Researcher: The target is a bacterial Fe2OG dioxygenase domain-containing protein: MQTPAIYLKPDFLPASDELFKRLKKEVIWDERMRARKTASFGVAYDYSQISYAETEMPEFLQVICKDIENELGFLPNNCLLNFYLDGHSSMGFHSDSTDELAEGSGVAIVSLGSLRHIAYRSKEDKNQEYFYPLPAGGLLYMSASIQEEWLHAIPKEPGAGERISLTFRKIVKKA

The starting nanobody, numbered sequentially along its chain, is: EVQLVESGGGVVQPGGSLRLSCVASRITVSLSQMAWYRQTPGNQRDWLATIVDSGATNYADSVKGRFTVSRDNAKNTVYLQMNSLRPEDTALYYCRDILPDYWGQGTLVTVSS

A model of the two together, with the target as the first chain:
């Protein structure tokens, strides 16, 4: 039975509640998406047909980038934030583009706030679905190759509270 | 059961060289993201180098130019060539398959005069 190739570390960021409160208060959120609020830091990145211009990555995110490098072997230069206001806030099934990802890297997600789940659905066998918890302070890593075989989602989850995800990538712009 | 077995550690003088080996079983190193880490007492494991399935490599700044990761696909083995060794390179060195996250037992490198 094939499962998605992911890495989970639930105790990655120990002071996650403090960071959650800080980001909720201080980030200027982009509200162009209906399902959730967003913000982007670091090198420019396009996601879901929305362009995010380059902006300076704050020192506290740079520290997390170094922790990710030590954990996973690549140094992110972009962080896309998603703010889920409640359990109706969601992300539908999709695959990420890998065109701009540095070779040997993938997508690293640090979760803050309310527990949510990530769902994976096989592109080859749509009856194969897997669910993994995304606890506060946890790290999930998925390799670039997973995007070829799997769709992923953050399903609606009635009763869930506020969540912020920090999605880290190493972006390489093509000339 | 996946096994990663490191070897090649030992005692070496400053400026010397060592080559570490990591023999893998039940995974194929040429299809994996393989990495080397080291750990000193009281500290977390530090990432040093990665070789990915394409053969591309990445290095931590602390070892760039001195350490080289490579592999021999026929022997299912990953290597770390360590040159210009310094006393601060003294550590327990680990091989890792990052996904789905397997670790070896480590091999000790001591750099001392």
């Amino acid at each position: 039975m094939q499962t998605p190739a992911i890495y989970l570390k639930p105790d990655f960021l120990p002071a996650s509640d403090e960071l959650f409160k800080r980001l909720k208060k201080e980030v200027i959120w982009d509200e162009r998406m209906r399902a959730r609020k967003t913000a982007s830091f670091g090198v420019a990145y396009d996601y879901s047909q929305i362009s995010y211009a380059e902006t300076e990555m704050p020192e506290f995110l740079q520290v997390i980038c170094k922790d990710i490098e030590n954990e996973l072997g690549f140094l992110p230069n972009n962080c896309l934030l998603n703010f889920y206001l409640d359990g109706h806030s969601s992300m539908g099934f999709h695959s990420d583009s890998t065109d701009e990802l540095a070779e040997g890297s993938g997508v690293a997600i640090v979760s803050l706030g309310s527990l949510r789940h990530i769902a994976y659905r096989s592109k080859e066998d749509k009856n194969q679905e897997y669910f993994y918890p995304l606890p506060a302070g946890g790290l999930l890593y998925m390799s670039a190759s997973i995007q070829e075989e799997w769709l992923h989602a953050i399903p609606k989850e009635p009763g869930a509270g506020e969540r912020i995800s920090l999605t880290f990538r190493k972006i390489v712009k093509k000339a | 059961e996946v096994q990663l077995v490191e070897s090649g550690g030992g005692v070496v003088q400053p400026g010397g060289s060592l080559r570490l080996s990591c023999v893998a079983s039940r995974i194929t190193v040429s299809l994996s993201q393989m990495a080397w880490y080291r750990q000193t007492p009281g500290n977390q494991r530090d990432w040093l180098a990665t070789i990915v399935d394409s053969g591309a490599t990445n290095y931590a700044d602390s070892v760039k130019g001195r350490f080289t990761v490579s592999r021999d696909n026929a022997k299912n083995t990953v290597y770390l060539q360590m040159n210009s060794l310094r006393p601060e390179d003294t550590a327990l060195y680990y091989c890792r398959d990052i996904l789905p996250d397997y670790w070896g037992q480590g091999t000790l490198v001591t750099v001392s005069s």

Modeller: Every structure and effect on binding here is computed, not measured.

Researcher: Is binding preserved, improved or reduced following R96D?

Modeller: Greatly reduced, by prediction. In the binder's CDR3, R96 hydrogen-bonds to the backbone of target E71, and the mutant has no reliable pose. Aspartate is short, cannot donate that bond and may be repelled by the glutamate.

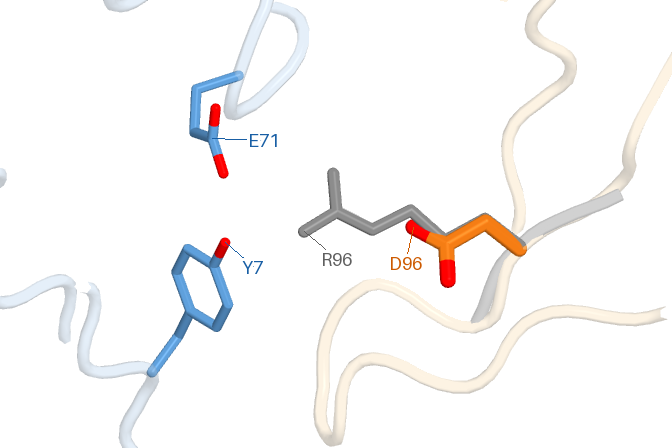
R96D is overlaid on the parent's pose near Y7 and E71, with the old side chain gray, the new one orange and target residues blue. Only one of the repeated predictions is pictured each time, with dashes for its possible hydrogen bonds; a bond that most other predictions lack is treated as absent in the text.

Researcher: Does N58Y/R96K/D101Y compromise recognition?

Modeller: Yes, severely in the model. In the parent, CDR2's N58 grazes target G73 and E103, R96 bonds to target E71, and CDR3's D101 rests against target Y7. The mutant cannot be placed confidently, and this round cannot apportion the blame.

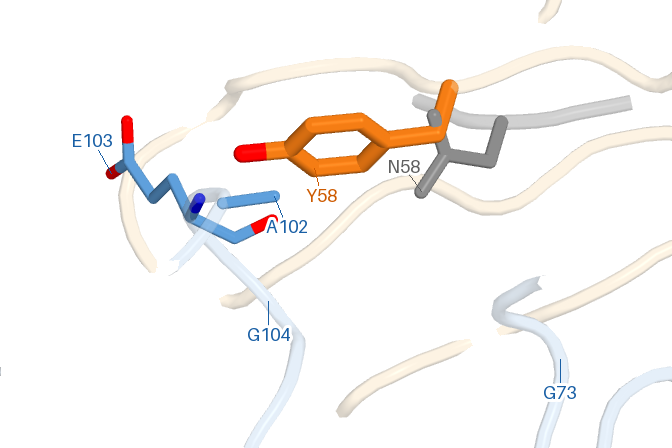
N58Y is shown with target G73, A102, E103 and G104.

Researcher: How does N58K alone affect recognition?

Modeller: Predicted recognition suffers badly. The asparagine's light contact with target G73 and E103 gives way to no dependable pose. Lysine might seem a good partner for E103, but perhaps this spot cannot take a long, charged side chain.

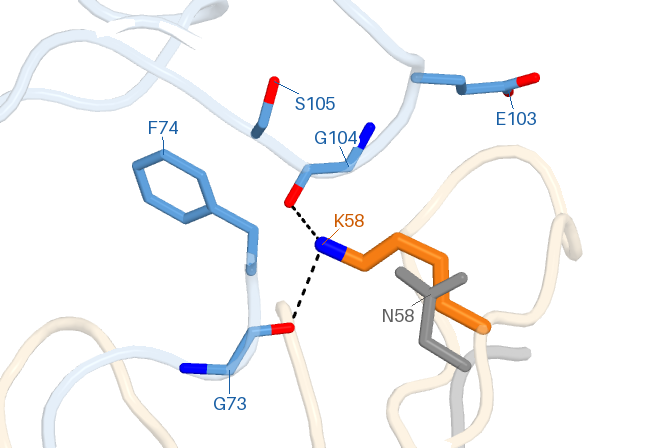
N58K is shown with target G73, F74, E103, G104 and S105.

Researcher: Is the binder improved by D101Y alone?

Modeller: It appears not; modelled binding worsens. Aspartate lies against target Y7, whereas tyrosine leaves the pose uncertain. A second ring may be too bulky there.

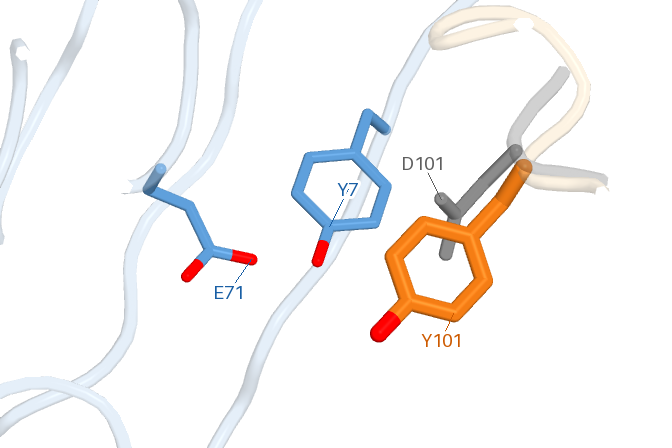
D101Y is shown with target Y7 and E71.

Researcher: Does R96Y make a better or a worse binder?

Modeller: A much worse one, as predicted. Again no convincing pose replaces the one with arginine bonded to target E71. Both a small acid and an aromatic ring fall short, suggesting that arginine's reach and hydrogen-bond donors matter.

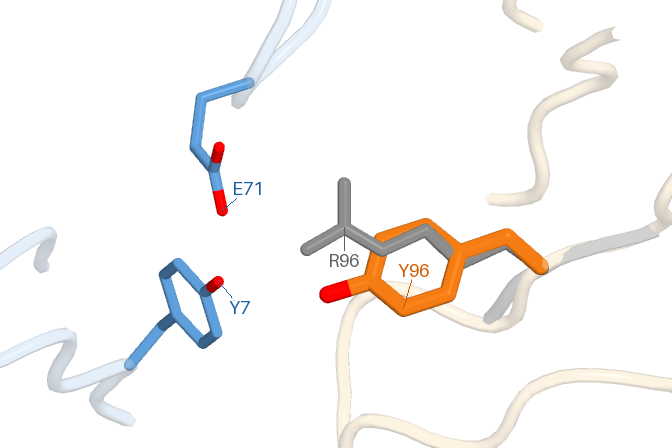
R96Y is overlaid on the parent's pose beside target Y7 and E71.

Researcher: What happens to binding following L31E?

Modeller: It is predicted to improve, so this becomes the parent. Neither residue at this CDR1 position touches the target consistently, and binder L99 even loses its packing on target S143. The contacts don't explain the gain.

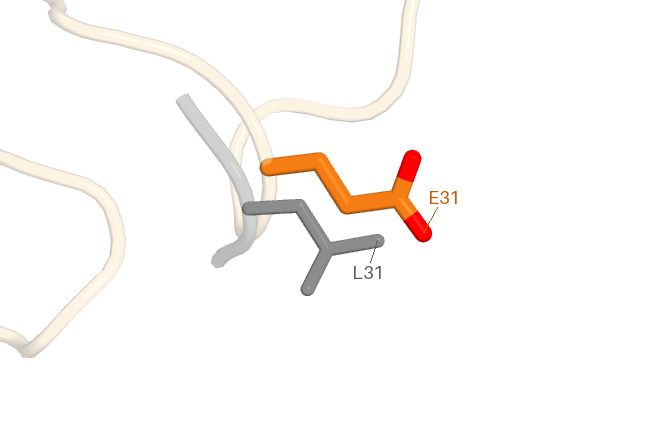
L31E is shown with no target residue near enough to draw.

Researcher: Does L99N compromise recognition?

Modeller: Yes, in the prediction, so L99 stays. This CDR3 leucine lies against target I6, Y7 and Y141. Asparagine keeps the first two and bonds to the backbone of A5 and I6, but leaves Y141. Possibly the new bonds don't repay that loss.

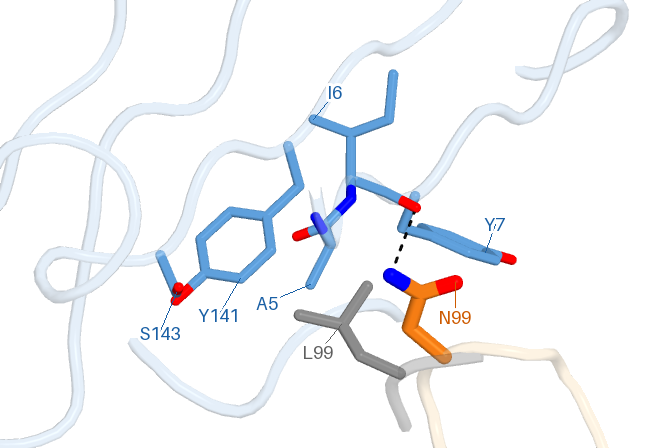
L99N is shown with target A5, I6, Y7, Y141 and S143.

Researcher: Help me understand the effect of D101V.

Modeller: Computed recognition suffers. Valine meets target Y7 just as aspartate does. Elsewhere, binder Q33 gains packing on target G104, while binder A56 loses it on E103. With tyrosine also unfavorable, position 101 may prefer something small and polar.

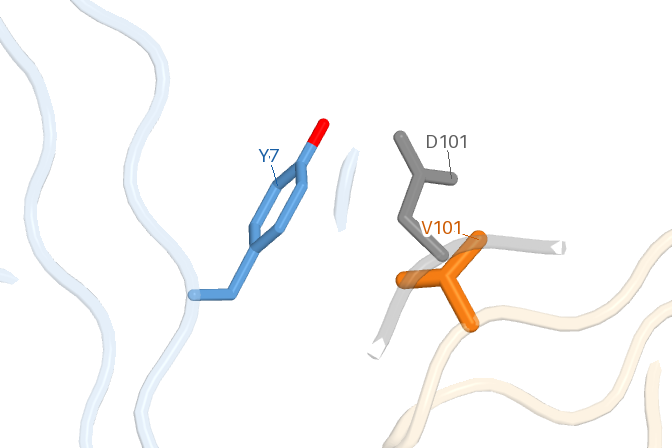
D101V is shown with target Y7.

Researcher: Is the binder improved by D101S?

Modeller: It appears so in the model, and S101 joins E31 in the parent. Serine keeps the contact with target Y7 and adds none. That fits a preference for small polar residues, though the contacts don't show why it beats aspartate.

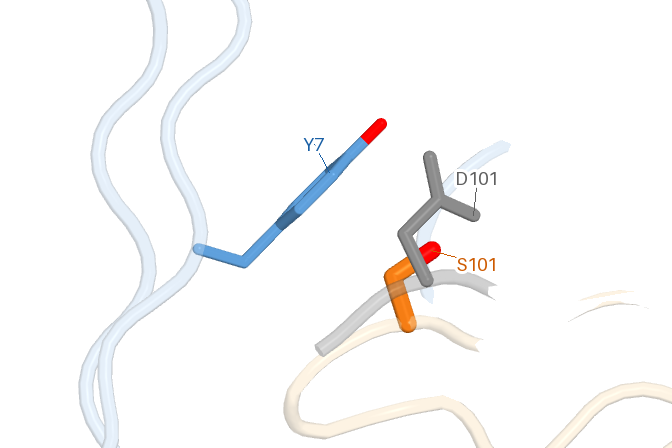
D101S is shown with target Y7.

Researcher: Is Q33A/L99D a better or a worse binder?

Modeller: Far worse, by prediction, with no trustworthy pose. In the parent, CDR1's Q33 brushes target G104 and Y141, while L99 covers I6, Y7, Y141 and S143. A charge on that largely nonpolar patch could be costly, but trimming Q33 may also contribute.

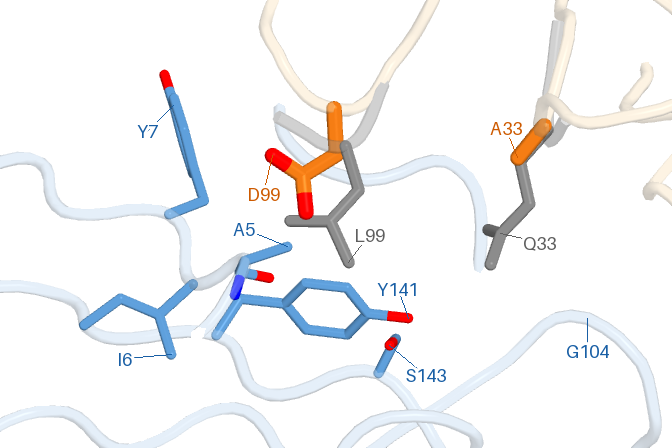
L99D and Q33A are shown with target A5, I6, Y7, G104, Y141 and S143.

Researcher: Is binding preserved, improved or reduced following L99S?

Modeller: Improved in the model, making this the parent. Serine gives up target I6, Y7 and S143 but bonds to the A5 backbone and, unlike asparagine, stays against Y141. Binder Q33 now packs against Y141 and hydrogen-bonds to it and to the G104 backbone. The smaller residue may let Q33 settle in.

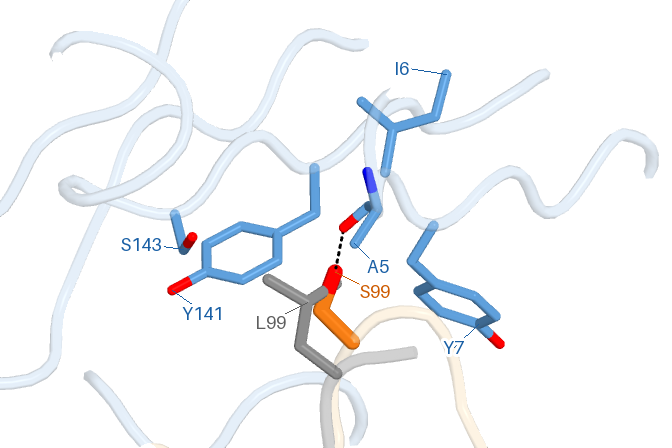
L99S is shown with target A5, I6, Y7, Y141 and S143.

Researcher: Does S99L/P100Q/S101D compromise recognition?

Modeller: No, predicted recognition improves, and all three carry forward. Leucine keeps target Y141 but drops the A5 bond, glutamine loses proline's contact with A5, and aspartate stays on Y7. Binder Q33 and S54 lose their bonds to target G104 and E103, so the contacts don't account for the gain.

Two of these mutations are reversions, leaving P100Q as the only difference from the earlier L31E parent. Glutamine therefore seems helpful in that background, perhaps by letting CDR3 bend differently.

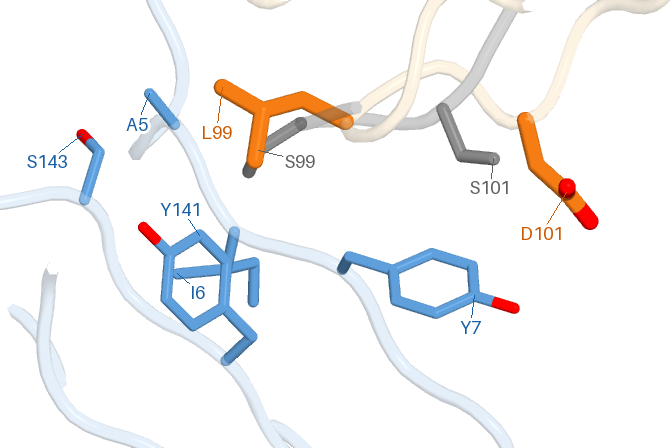
S99L and S101D are shown with target A5, I6, Y7, Y141 and S143.

Researcher: What does Q33V/T50S do to recognition?

Modeller: It improves in the prediction, and this is the new parent. Q33 skims target Y141 and S143, and valine skims only Y141. In CDR2, threonine and serine both just reach target G73. Binder D53 gains a hydrogen bond to target S145. Smaller side chains may let the surfaces seat better, but neither mutation can be credited alone.

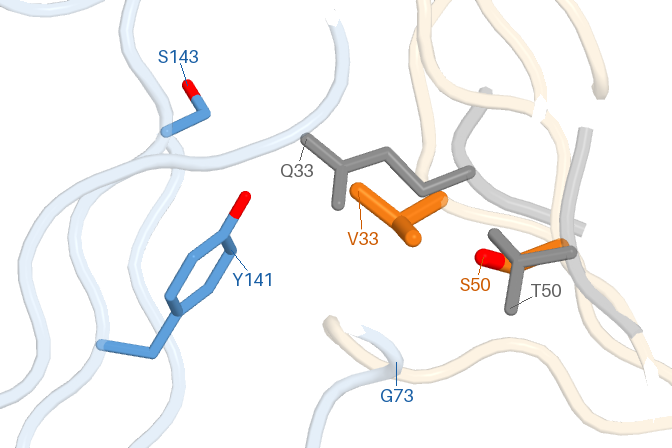
Q33V and T50S are shown with target G73, Y141 and S143.

Researcher: Is the binder improved by L99R?

Modeller: It appears not; predicted binding worsens sharply. Leucine sits against target A5 and Y141, while arginine yields no reliable pose. A long, charged side chain probably suits this nonpolar spot poorly.

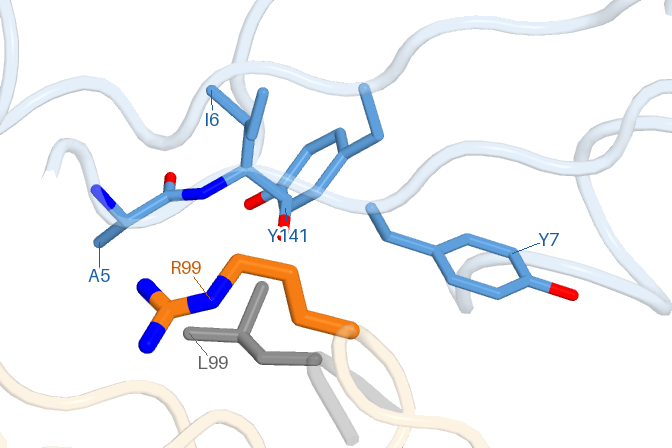
L99R is overlaid on the parent's pose by target A5, I6, Y7 and Y141.

Researcher: Does V33K give a better or a worse binder?

Modeller: A much worse one, in the model. Valine hardly meets target Y141, whereas lysine bonds to the backbone of L72 and G104. However, binder D53 loses its bond to target S145, and N58 loses one it now makes to the G104 backbone. Lysine may displace better interactions while burying a charge.

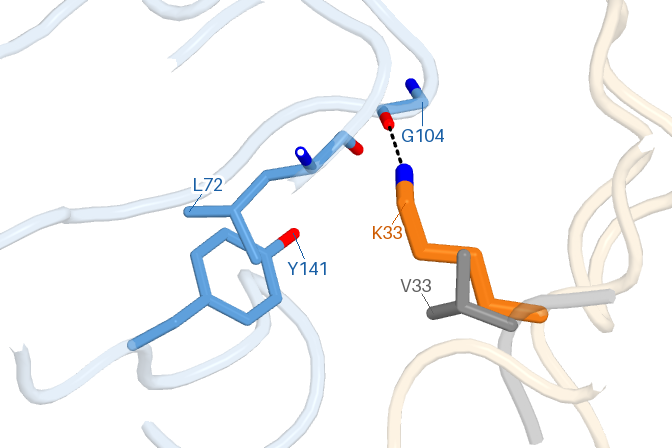
V33K is shown with target L72, G104 and Y141.

Researcher: How does binding respond to L99Y?

Modeller: It is predicted to weaken. Tyrosine keeps leucine's contacts with target A5 and Y141, adds I6 and hydrogen-bonds to S143, while binder I98 gains packing on Y7. The extra contacts bring no benefit, possibly because the ring is too large to fit comfortably.

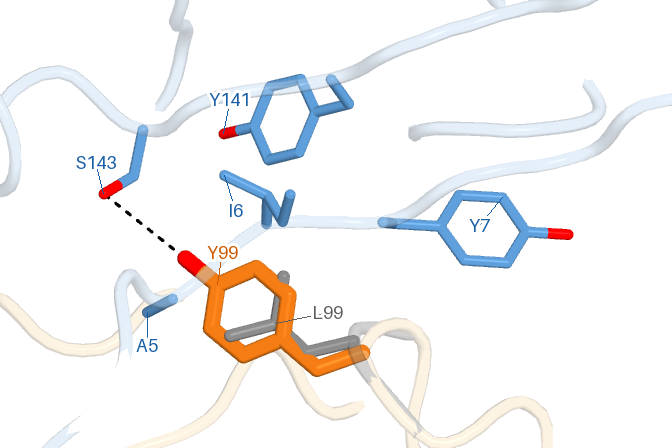
L99Y is shown with target A5, I6, Y7, Y141 and S143.

Researcher: Does N58D compromise recognition?

Modeller: Yes, heavily, by prediction. In this parent, N58 bonds to the backbone of target G73 and G104. Aspartate trades both for a salt bridge with target K170. The shape is similar but the amide donor is gone, so the neutral amide seems to matter more than an ion pair.

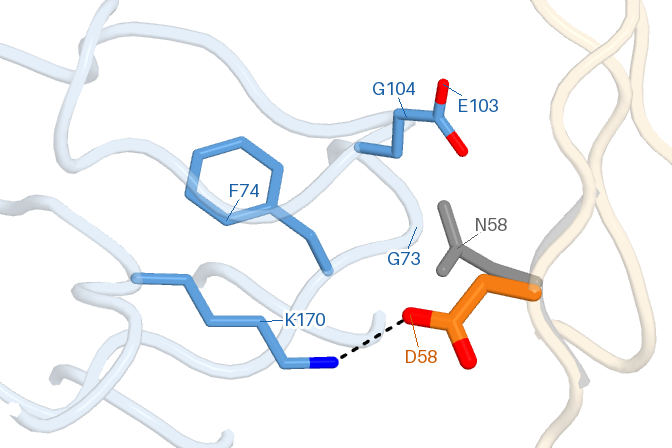
N58D is shown with target G73, F74, E103, G104 and K170.

Researcher: Which design is best overall?

Modeller: L31E/Q33V/T50S/P100Q, which has a confidently modelled interface and is predicted to bind far better than the start: EVQLVESGGGVVQPGGSLRLSCVASRITVSESVMAWYRQTPGNQRDWLASIVDSGATNYADSVKGRFTVSRDNAKNTVYLQMNSLRPEDTALYYCRDILQDYWGQGTLVTVSS

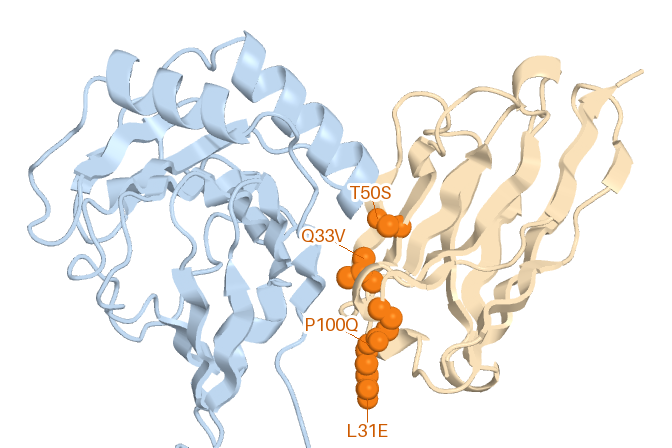
The final complex shows the target in pale blue, the binder in pale orange and the side chains that differ from the start as orange spheres.

Researcher: What does this target want from a binder?

Modeller: The predictions favor hydrogen bonds to its backbone, supported by modest packing. Binder framework residues Y37, R45 and W47 hold the helix around target N70, though their alternatives are untested. Arginine is favored at binder position 96, where it finally bonds to target Y7 and the E71 backbone and forms a salt bridge with E71. Position 58 favors asparagine, for the backbone of target G73 and G104. Around them, binder V52, A56 and I98 rest on target G104, E103 and L72, and D53 bonds to S145.

Binder position 99 favors leucine or serine against target Y141, and 101 favors serine or aspartate beside Y7. The models also like E31 and Q100, neither in steady contact, and V33 together with S50.

They argue against replacing R96 with aspartate or tyrosine, either charge at 58, lysine at 33, arginine, tyrosine or asparagine at 99, and tyrosine or valine at 101. A new hydrogen bond or salt bridge is no guarantee of predicted gain, especially when it costs an existing contact.